A binder for the large ribosomal subunit protein uL13 from DPANN archaea faces a mixed surface. Hydrophobic side chains and stretches of exposed backbone lie among many lysines and arginines, so shape, hydrogen bonding and charge all have to be reconciled at one site. Every structure and every verdict on binding below comes from computation, and none has been measured.

The target sequence: MKPEKVDLVIDAKNATLGRLASYSAKRALMGKTIAIVNCNEALVVGKPKMIINEYKETRQRGGASLHGPFFPKSPERIVKRTIRGMLSYKQARGKEAFRRIKCYNEIPDEYKDAKRLAAGKEKSGKTIKLANLSKEI

The starting minibinder, 84 residues long: MTEKEFEQFLKEGEELIKAGSPDLYENLNDLLEKYGVKGKDAILFFIQLSLMARVYQDGELTEEIKNNLREILREMYEDMIENQ

Here is the predicted structure of the unmutated complex.
């Protein structure tokens, strides 16, 4: 597949999920095409209590058999779902903005030399990597 | 959790986010416990509430985007109820 040229490469490493999503959504609404890389290194602010004390085996299949699971489990899908929440995705403008965004857990070879923009790190206390939460889901 | 309880949960969650206490994320965990949200559902709701808190703090929200974020929580609630 031919690598697509994108207007922006955004580095999710050390970016909190909400800031990453709103930053990316705003640029996509302006017409920018975006690759978000290192989604496995994105951060969730706070620490979910239940992960530490209560996480049990969850080897169940996805919820709806023919319709797929409601909540995506891989970090790049979680990031993309979050961005959808920042967009009027039921309207044409929002859907087109959503299409301009592609998310990757690591850095694809086609973007490894590209300048990467940071979405900003929040200094709000404890964070946990999205990849670590994704393992526990 | 009943529909009435979910609506109160959502209202309380937004009030916590708007208050902006340094203890916000501990308070969100307490909220989930109060309404009996457990296991992977608690993780999923926490992720969504944490992101809403960041988005509300950072500012250029329209009512449409706020409603989209609330709608995501409702979808999560509906999935939780159907999968019980």
């Amino acid at each position: 597949m031919k690598p697509e040229k994108v207007d922006l490469v955004i580095d999710a490493k050390n970016a909190t999920l909400g800031r990453l999503a709103s930053y990316s959504a705003k640029r996509a609404l302006m017409g920018k095409t975006i690759a978000i890389v290192n989604c496995n290194e994105a951060l969730v602010v706070g620490k979910p209590k239940m992960i530490i004390n209560e996480y049990k085996e969850t080897r169940q299949r996805g919820g709806a058999s023919l319709h797929g699971p409601f909540f995506p489990k891989s970090p790049e899908r979680i990031v993309k779902r979050t961005i959808r929440g920042m967009l009027s995705y039921k309207q044409a403008r929002g859907k087109e903005a959503f299409r301009r965004i592609k998310c990757y857990n690591e850095i694809p070879d086609e973007y490894k030399d590209a300048k990467r923009l940071a979405a900003g790190k929040e200094k709000s206390g404890k964070t946990i990597k999205l990849a670590n939460l994704s393992k526990e889901i | 959790m009943t529909e009435k309880e979910f609506e109160q949960f959502l209202k309380e969650g937004e009030e916590l986010i708007k208050a902006g206490s340094p203890d916000l994320y501990e308070n969100l965990n307490d909220l989930l416990e109060k309404y009996g949200v457990k296991g992977k559902d608690a993780i999923l709701f926490f992720i969504q509430l944490s992101l809403m808190a960041r988005v509300y703090q950072d500012g250029e929200l329209t009512e449409e985007i706020k409603n989209n974020l609330r709608e995501i929580l409702r979808e999560m609630y509906e999935d939780m109820i159907e999968n019980q």

Each step makes one mutation in the binder and compares the result with the baseline, meaning the best design so far.

The first step is Asp58Glu, in helix 3, where the aspartate lies against target Arg19 and forms a salt bridge with it. Predicted binding is about the same, and the baseline stays. The glutamate keeps the bridge but comes close to the like charge of target Glu122, while binder Glu75 loses its bridge to target Arg81. The extra reach seems to buy nothing.

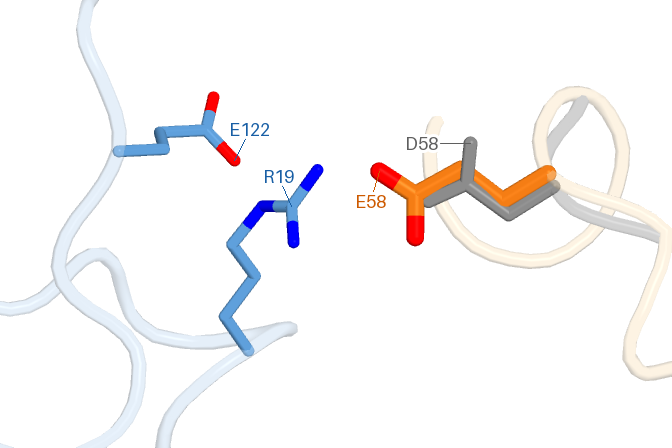
Asp58Glu beside target Arg19 and Glu122, with the old binder laid onto the new pose, the old side chain gray, the new one orange and target residues blue. Here and below, any dashes link polar atoms that lie close in one sampled model; the text goes by what most predictions agree on, which may be fewer bonds.

Phe46Tyr adds a hydroxyl to a helix 3 ring that rests on target Gly46, Lys47 and Pro48. The complex is predicted to be about as stable as before, so phenylalanine stays. Tyrosine hydrogen bonds to the backbone of target Val45 and Lys47, but binder Ser50 loses its own bond to Val45. The gain and loss may simply cancel.

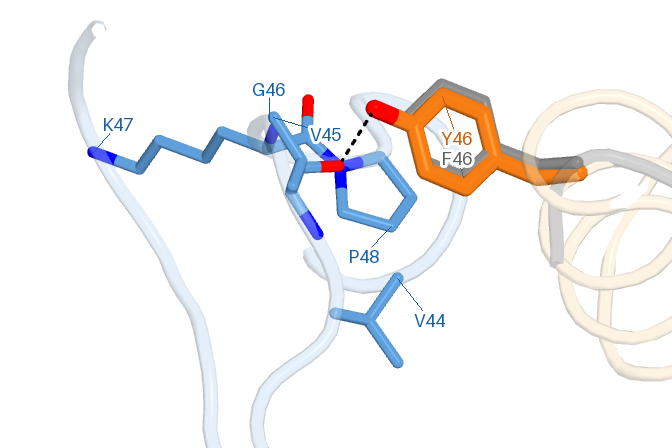
Phe46Tyr against the target stretch from Val44 to Pro48.

In helix 4, Asp79Phe replaces an acid that touches target Phe70. This variant is predicted to bind more weakly. Pairing two rings sounds attractive, but no reliable pose emerges, so I can only suggest added bulk or lost negative charge as the cause.

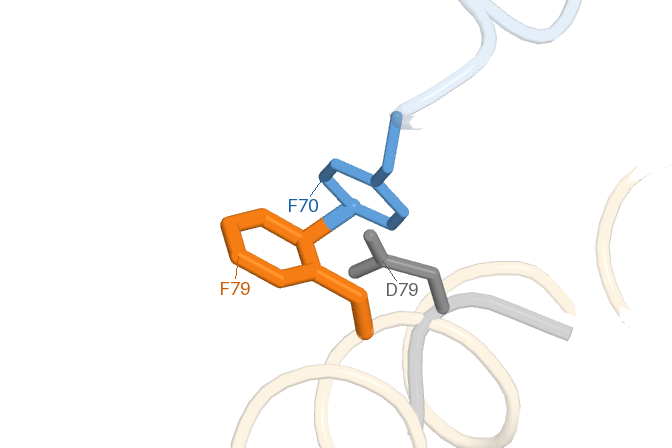
Asp79Phe next to target Phe70.

Asn29Trp alters helix 2, where the asparagine hydrogen bonds to the backbone of target Lys47 and Lys49 and sits against Pro48 and Lys49. The mutation is predicted to destabilize the complex, and the binder's placement becomes uncertain. A bulky indole probably cannot reproduce the bonds of a small amide.

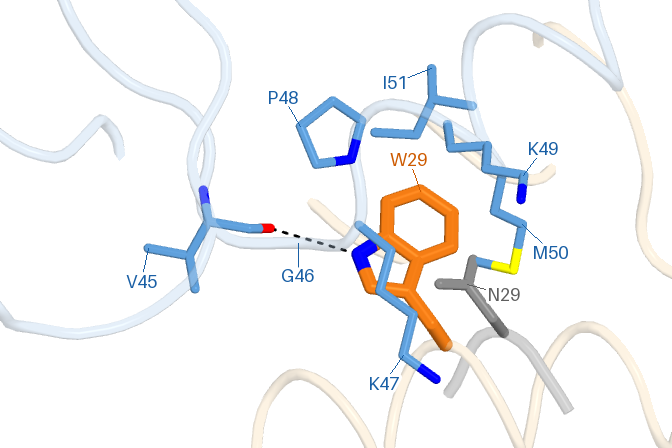
Asn29Trp with the target segment from Val45 to Ile51.

Next comes Glu64Phe in helix 4, where the glutamate hydrogen bonds to target Ser88 and Gln91. Predicted binding is far weaker. There is no trustworthy pose to inspect, but a phenyl ring cannot accept those bonds, which may account for the loss.

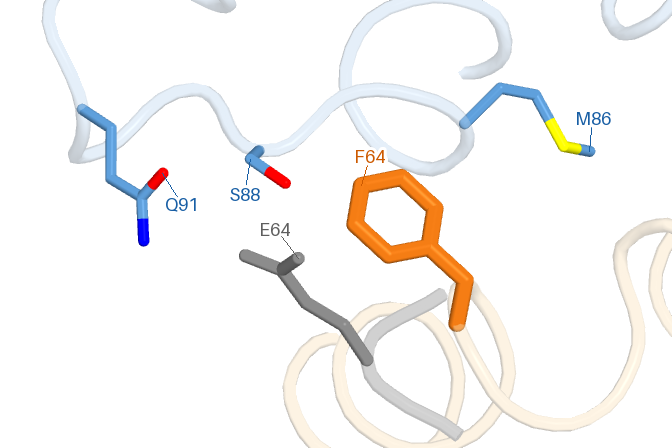
Glu64Phe laid onto the earlier design's pose, near target Met86, Ser88 and Gln91.

Met76Ile changes a helix 4 residue that has no consistent contact with the target. The variant is predicted to bind more tightly and becomes the baseline. Isoleucine meets target Phe71 and the pose shifts, bringing binder Leu51, Ile65 and Asp79 against target Gly18, Leu87 and Pro69, respectively. Binder Glu71 loses its salt bridge to target Lys90. The stiffer, branched side chain plausibly seats the helix better than flexible methionine does.

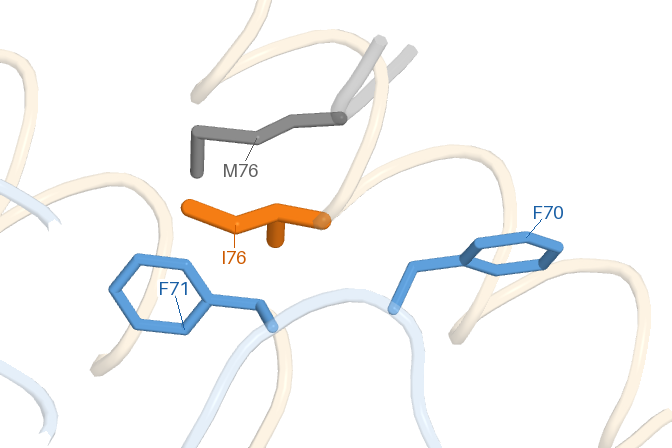
Met76Ile beside target Phe70 and Phe71.

On this baseline, Asn29Trp is tried again, with the asparagine still bonded to the backbone of target Lys47 and Lys49. The predicted destabilization is large, and no dependable pose is found. Better packing on helix 4 apparently does not make up for disturbing helix 2.

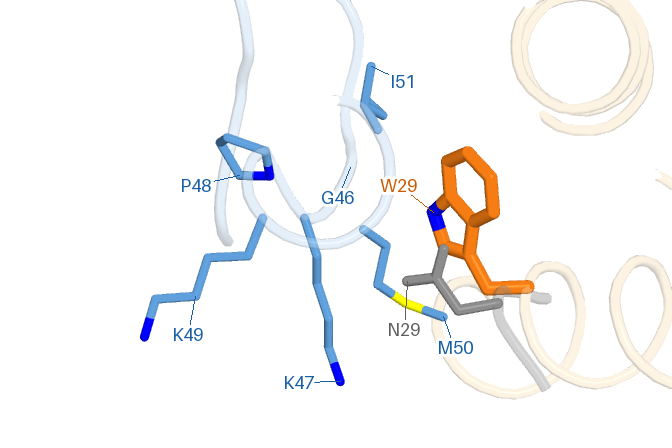
Asn29Trp with the target segment from Gly46 to Ile51.

Asn29Asp keeps the size of that same backbone-bonding residue while turning its amide into a carboxylate. It is predicted to bind much more weakly, again without a clear pose. Asparagine can both donate and accept hydrogen bonds, whereas aspartate only accepts them. Taken with the tryptophan results, this suggests that the amide itself matters, even though the nearby target lysines might seem to invite an acid.

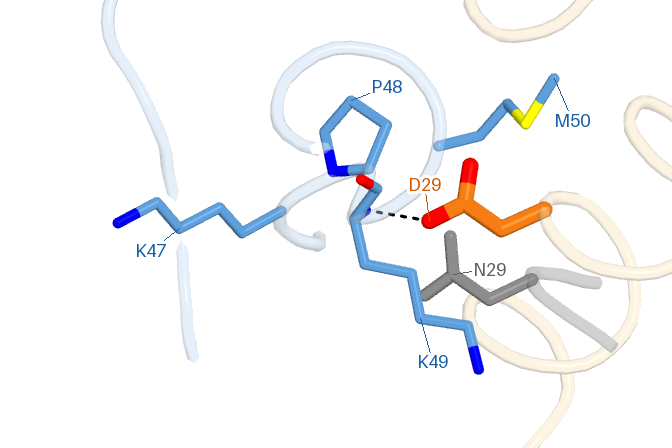
Asn29Asp near target Lys47, Pro48, Lys49 and Met50.

Glu75Val replaces a helix 4 glutamate that touches target Phe70 and forms salt bridges with target Arg81 and Arg84. The mutation is predicted to destabilize the complex severely. The binder cannot be placed with confidence, but losing the charge partner of those arginines is a likely cause.

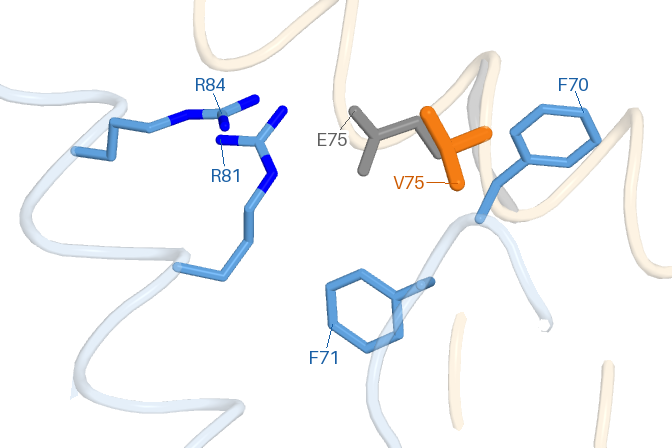
Glu75Val laid onto the earlier design's pose, with target Phe70, Phe71, Arg81 and Arg84.

Arg54Glu reverses a charge in helix 3. The arginine contacts target Val45 and pairs with target Glu122, while lying close to the positive charge of target Arg19. The reversal is predicted to stabilize the complex and is carried forward with Ile76. The glutamate hydrogen bonds to target Thr16 and the Gly18 backbone, and rests against Gly18 and Val45. Binder Glu71 regains its bridge to target Lys90, though binder Asp58 loses its bridge to Arg19. Trading repulsion for hydrogen bonds probably outweighs the lost pairings.

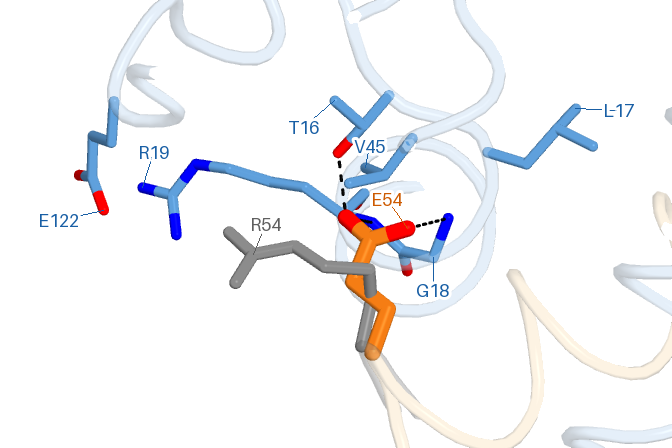
Arg54Glu among target Thr16, Gly18, Arg19, Val45 and Glu122.

Lys40Val removes another helix 3 positive charge, one that sits near target Arg61 and Lys73 while the side chain leans on target Ile137. Much weaker binding is predicted. Valine touches Arg61, but the pose shifts and binder Asn29 loses its hold on the target stretch from Lys47 to Lys49. The long lysine may help position the binder despite its charge, so a nearby like charge is not enough to mark a residue for replacement.

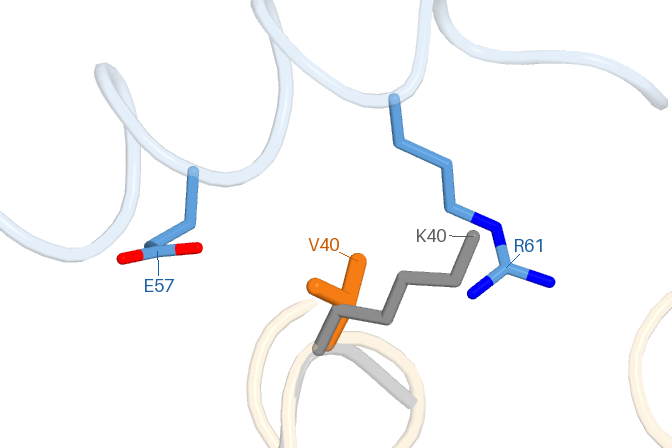
Lys40Val near target Glu57 and Arg61, with the old binder laid onto the new pose.

Leu51Val shortens a helix 3 side chain that contacts target Leu17 and Thr82. The variant is predicted to bind far more tightly, and Val51 joins Glu54 and Ile76 in the baseline. Valine keeps both partners and adds target Gly18. Binder Gln48 and Gln57 gain hydrogen bonds to target Thr82 and Lys123, and binder Asp58 recovers its bridge to target Arg19, although helix 4 gives up some packing on target Gly85 and Ser88. My reading is that the smaller residue lets helix 3 settle closer, bringing its polar neighbors within reach.

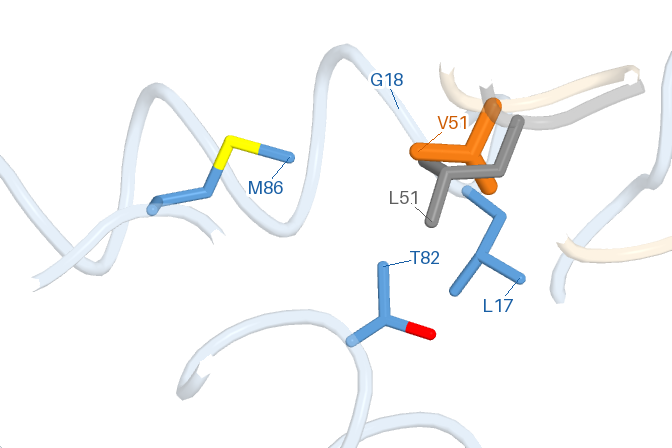
Leu51Val with target Leu17, Gly18, Thr82 and Met86.

One position along, Ser50Phe replaces a serine that hydrogen bonds to the backbone of target Val45. A large destabilization is predicted, with no credible pose. The hydroxyl is gone, and there is probably little room for a ring so close to the target's main chain.

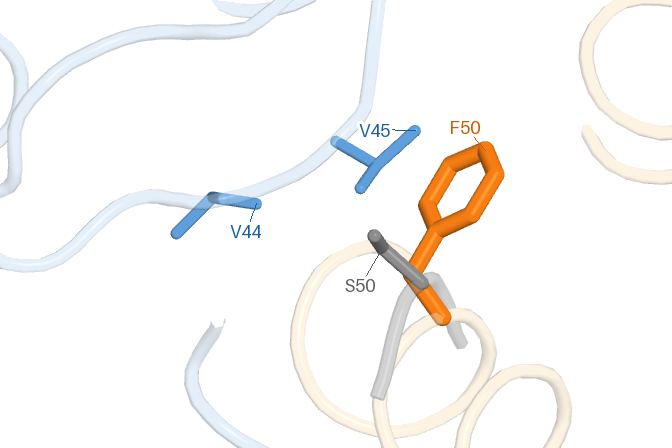
Ser50Phe beside target Val44 and Val45.

Asp79Asn neutralizes the helix 4 acid that touches target Phe70. The variant is predicted to bind more weakly, even though asparagine contacts target Pro69, Phe70 and Phe71 and hydrogen bonds to the Phe70 backbone. Binder Leu69 leaves target Met86, but the contacts do not clearly explain the result. Both this mutation and Asp79Phe remove a negative charge, so longer-range attraction to the basic target may be what counts.

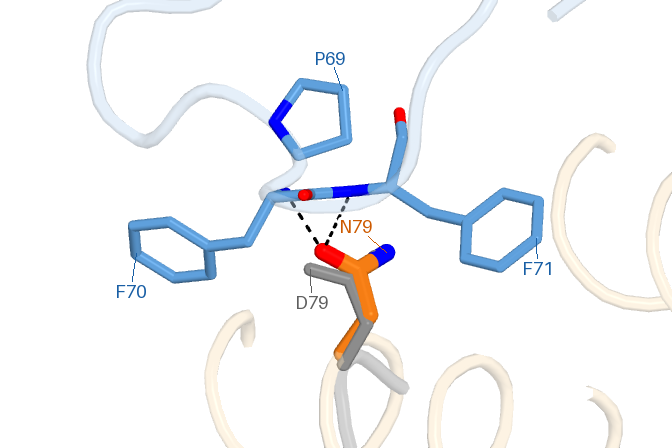
Asp79Asn against target Pro69, Phe70 and Phe71.

Glu64Phe returns on the current baseline, where the glutamate hydrogen bonds to target Ser88. It is predicted to destabilize the complex greatly and leaves the pose unresolved. The same result in two backgrounds suggests that this spot suits a polar side chain better than a large nonpolar one.

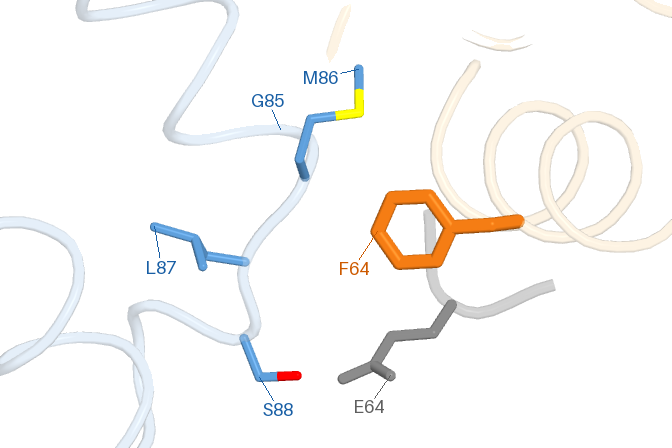
Glu64Phe laid onto the earlier design's pose, along target Gly85 to Ser88.

Glu33Ala trims a helix 2 residue that forms a salt bridge with target Lys49. Predicted binding hardly changes, and the baseline is kept. Alanine makes no lasting target contact, so the bridge appears dispensable, as ion pairs exposed to water often are.

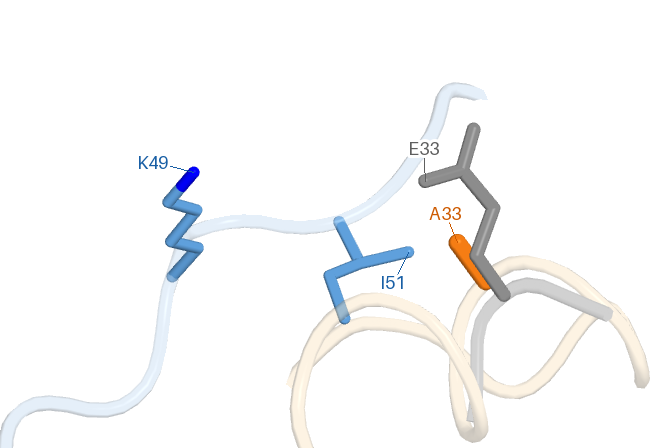
Glu33Ala near target Lys49 and Ile51.

Glu75Arg reverses the charge of the residue that bridges target Arg81 and Arg84 and now rests on target Phe71. The prediction is weaker binding. Arginine touches target Phe70 but forms neither bridge, and binder Gln48 and Gln57 lose their hydrogen bonds to the target. As with valine, the missing carboxylate is the likely problem.

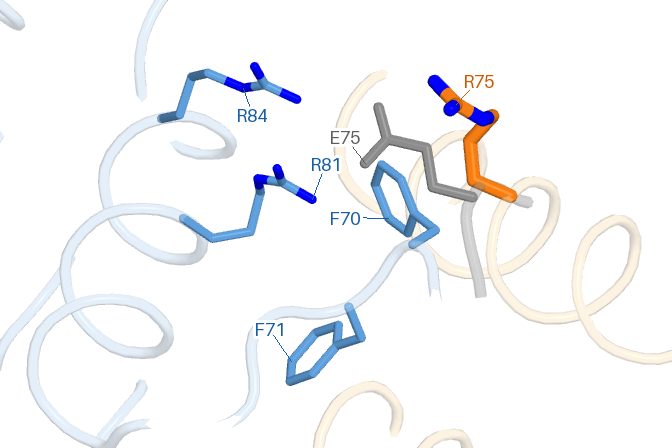
Glu75Arg with target Phe70, Phe71, Arg81 and Arg84.

Asp58Ser takes away the helix 3 acid paired with target Arg19. The predicted stability of the complex is essentially unchanged, and aspartate stays. Serine has no regular target partner. Since glutamate was also neutral here, this bridge seems to contribute little.

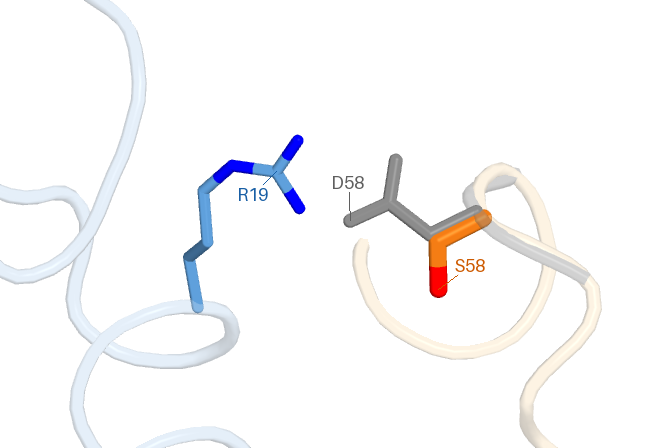
Asp58Ser beside target Arg19.

Glu82Ala shortens a residue near the end of helix 4 that lies against target Pro69. The variant is predicted to bind about as tightly as the baseline and is not adopted. Alanine only grazes target Ser65, while binder Glu54 gains a salt bridge to target Lys123. The position is probably too peripheral to matter much.

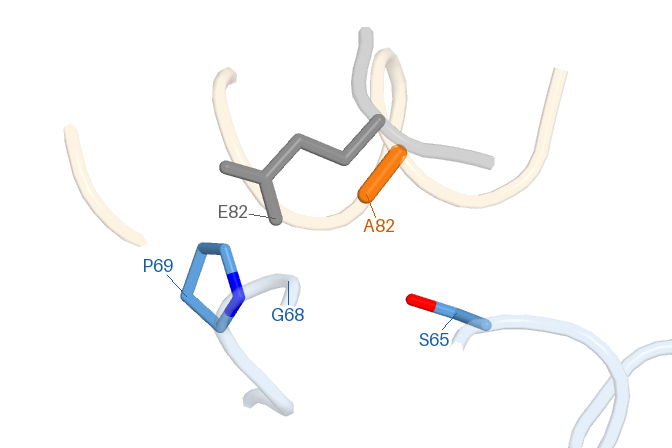
Glu82Ala near target Ser65, Gly68 and Pro69.

The best design overall carries Leu51Val, Arg54Glu and Met76Ile. It is predicted to bind far more tightly than the start, and its interface is modelled with confidence.

Its sequence: MTEKEFEQFLKEGEELIKAGSPDLYENLNDLLEKYGVKGKDAILFFIQLSVMAEVYQDGELTEEIKNNLREILREIYEDMIENQ

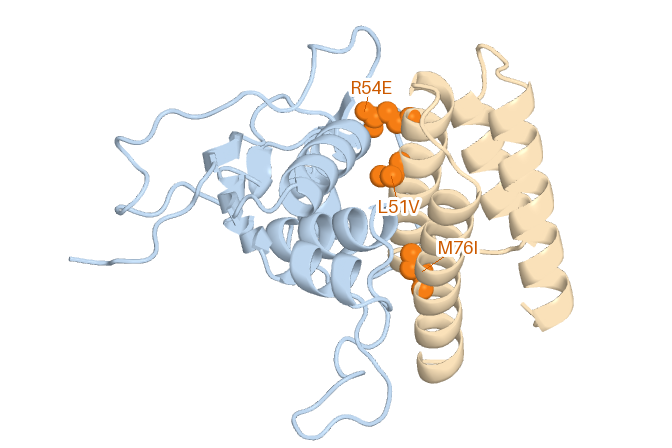
The whole final complex, with the target pale blue, the binder pale orange and the side chains that differ from the start as orange spheres.

For this target, the predictions favor compact, branched hydrophobic side chains at two binder positions: valine at 51 against target Leu17, Gly18 and Thr82, and isoleucine at 76 against target Phe71. They also favor small polar residues that bond to the target's backbone, namely an amide at 29 for Lys47 and Lys49 and a serine at 50 for Val45. Nearby, binder position 46 accepts either phenylalanine or tyrosine.

Acids are favored at specific binder positions: 54 by target Thr16 and Gly18, 75 against target Arg81 and Arg84, and 79 near target Phe70. Binder Glu64 is worth keeping for its bond to target Ser88, though only phenylalanine was compared with it. The acids at 33, 58 and 82 can each be removed with little predicted effect. What the predictions advise against is a large aromatic at 29, 50, 64 or 79, an aspartate at 29, loss of the negative charge at 75 or 79, and valine in place of binder Lys40.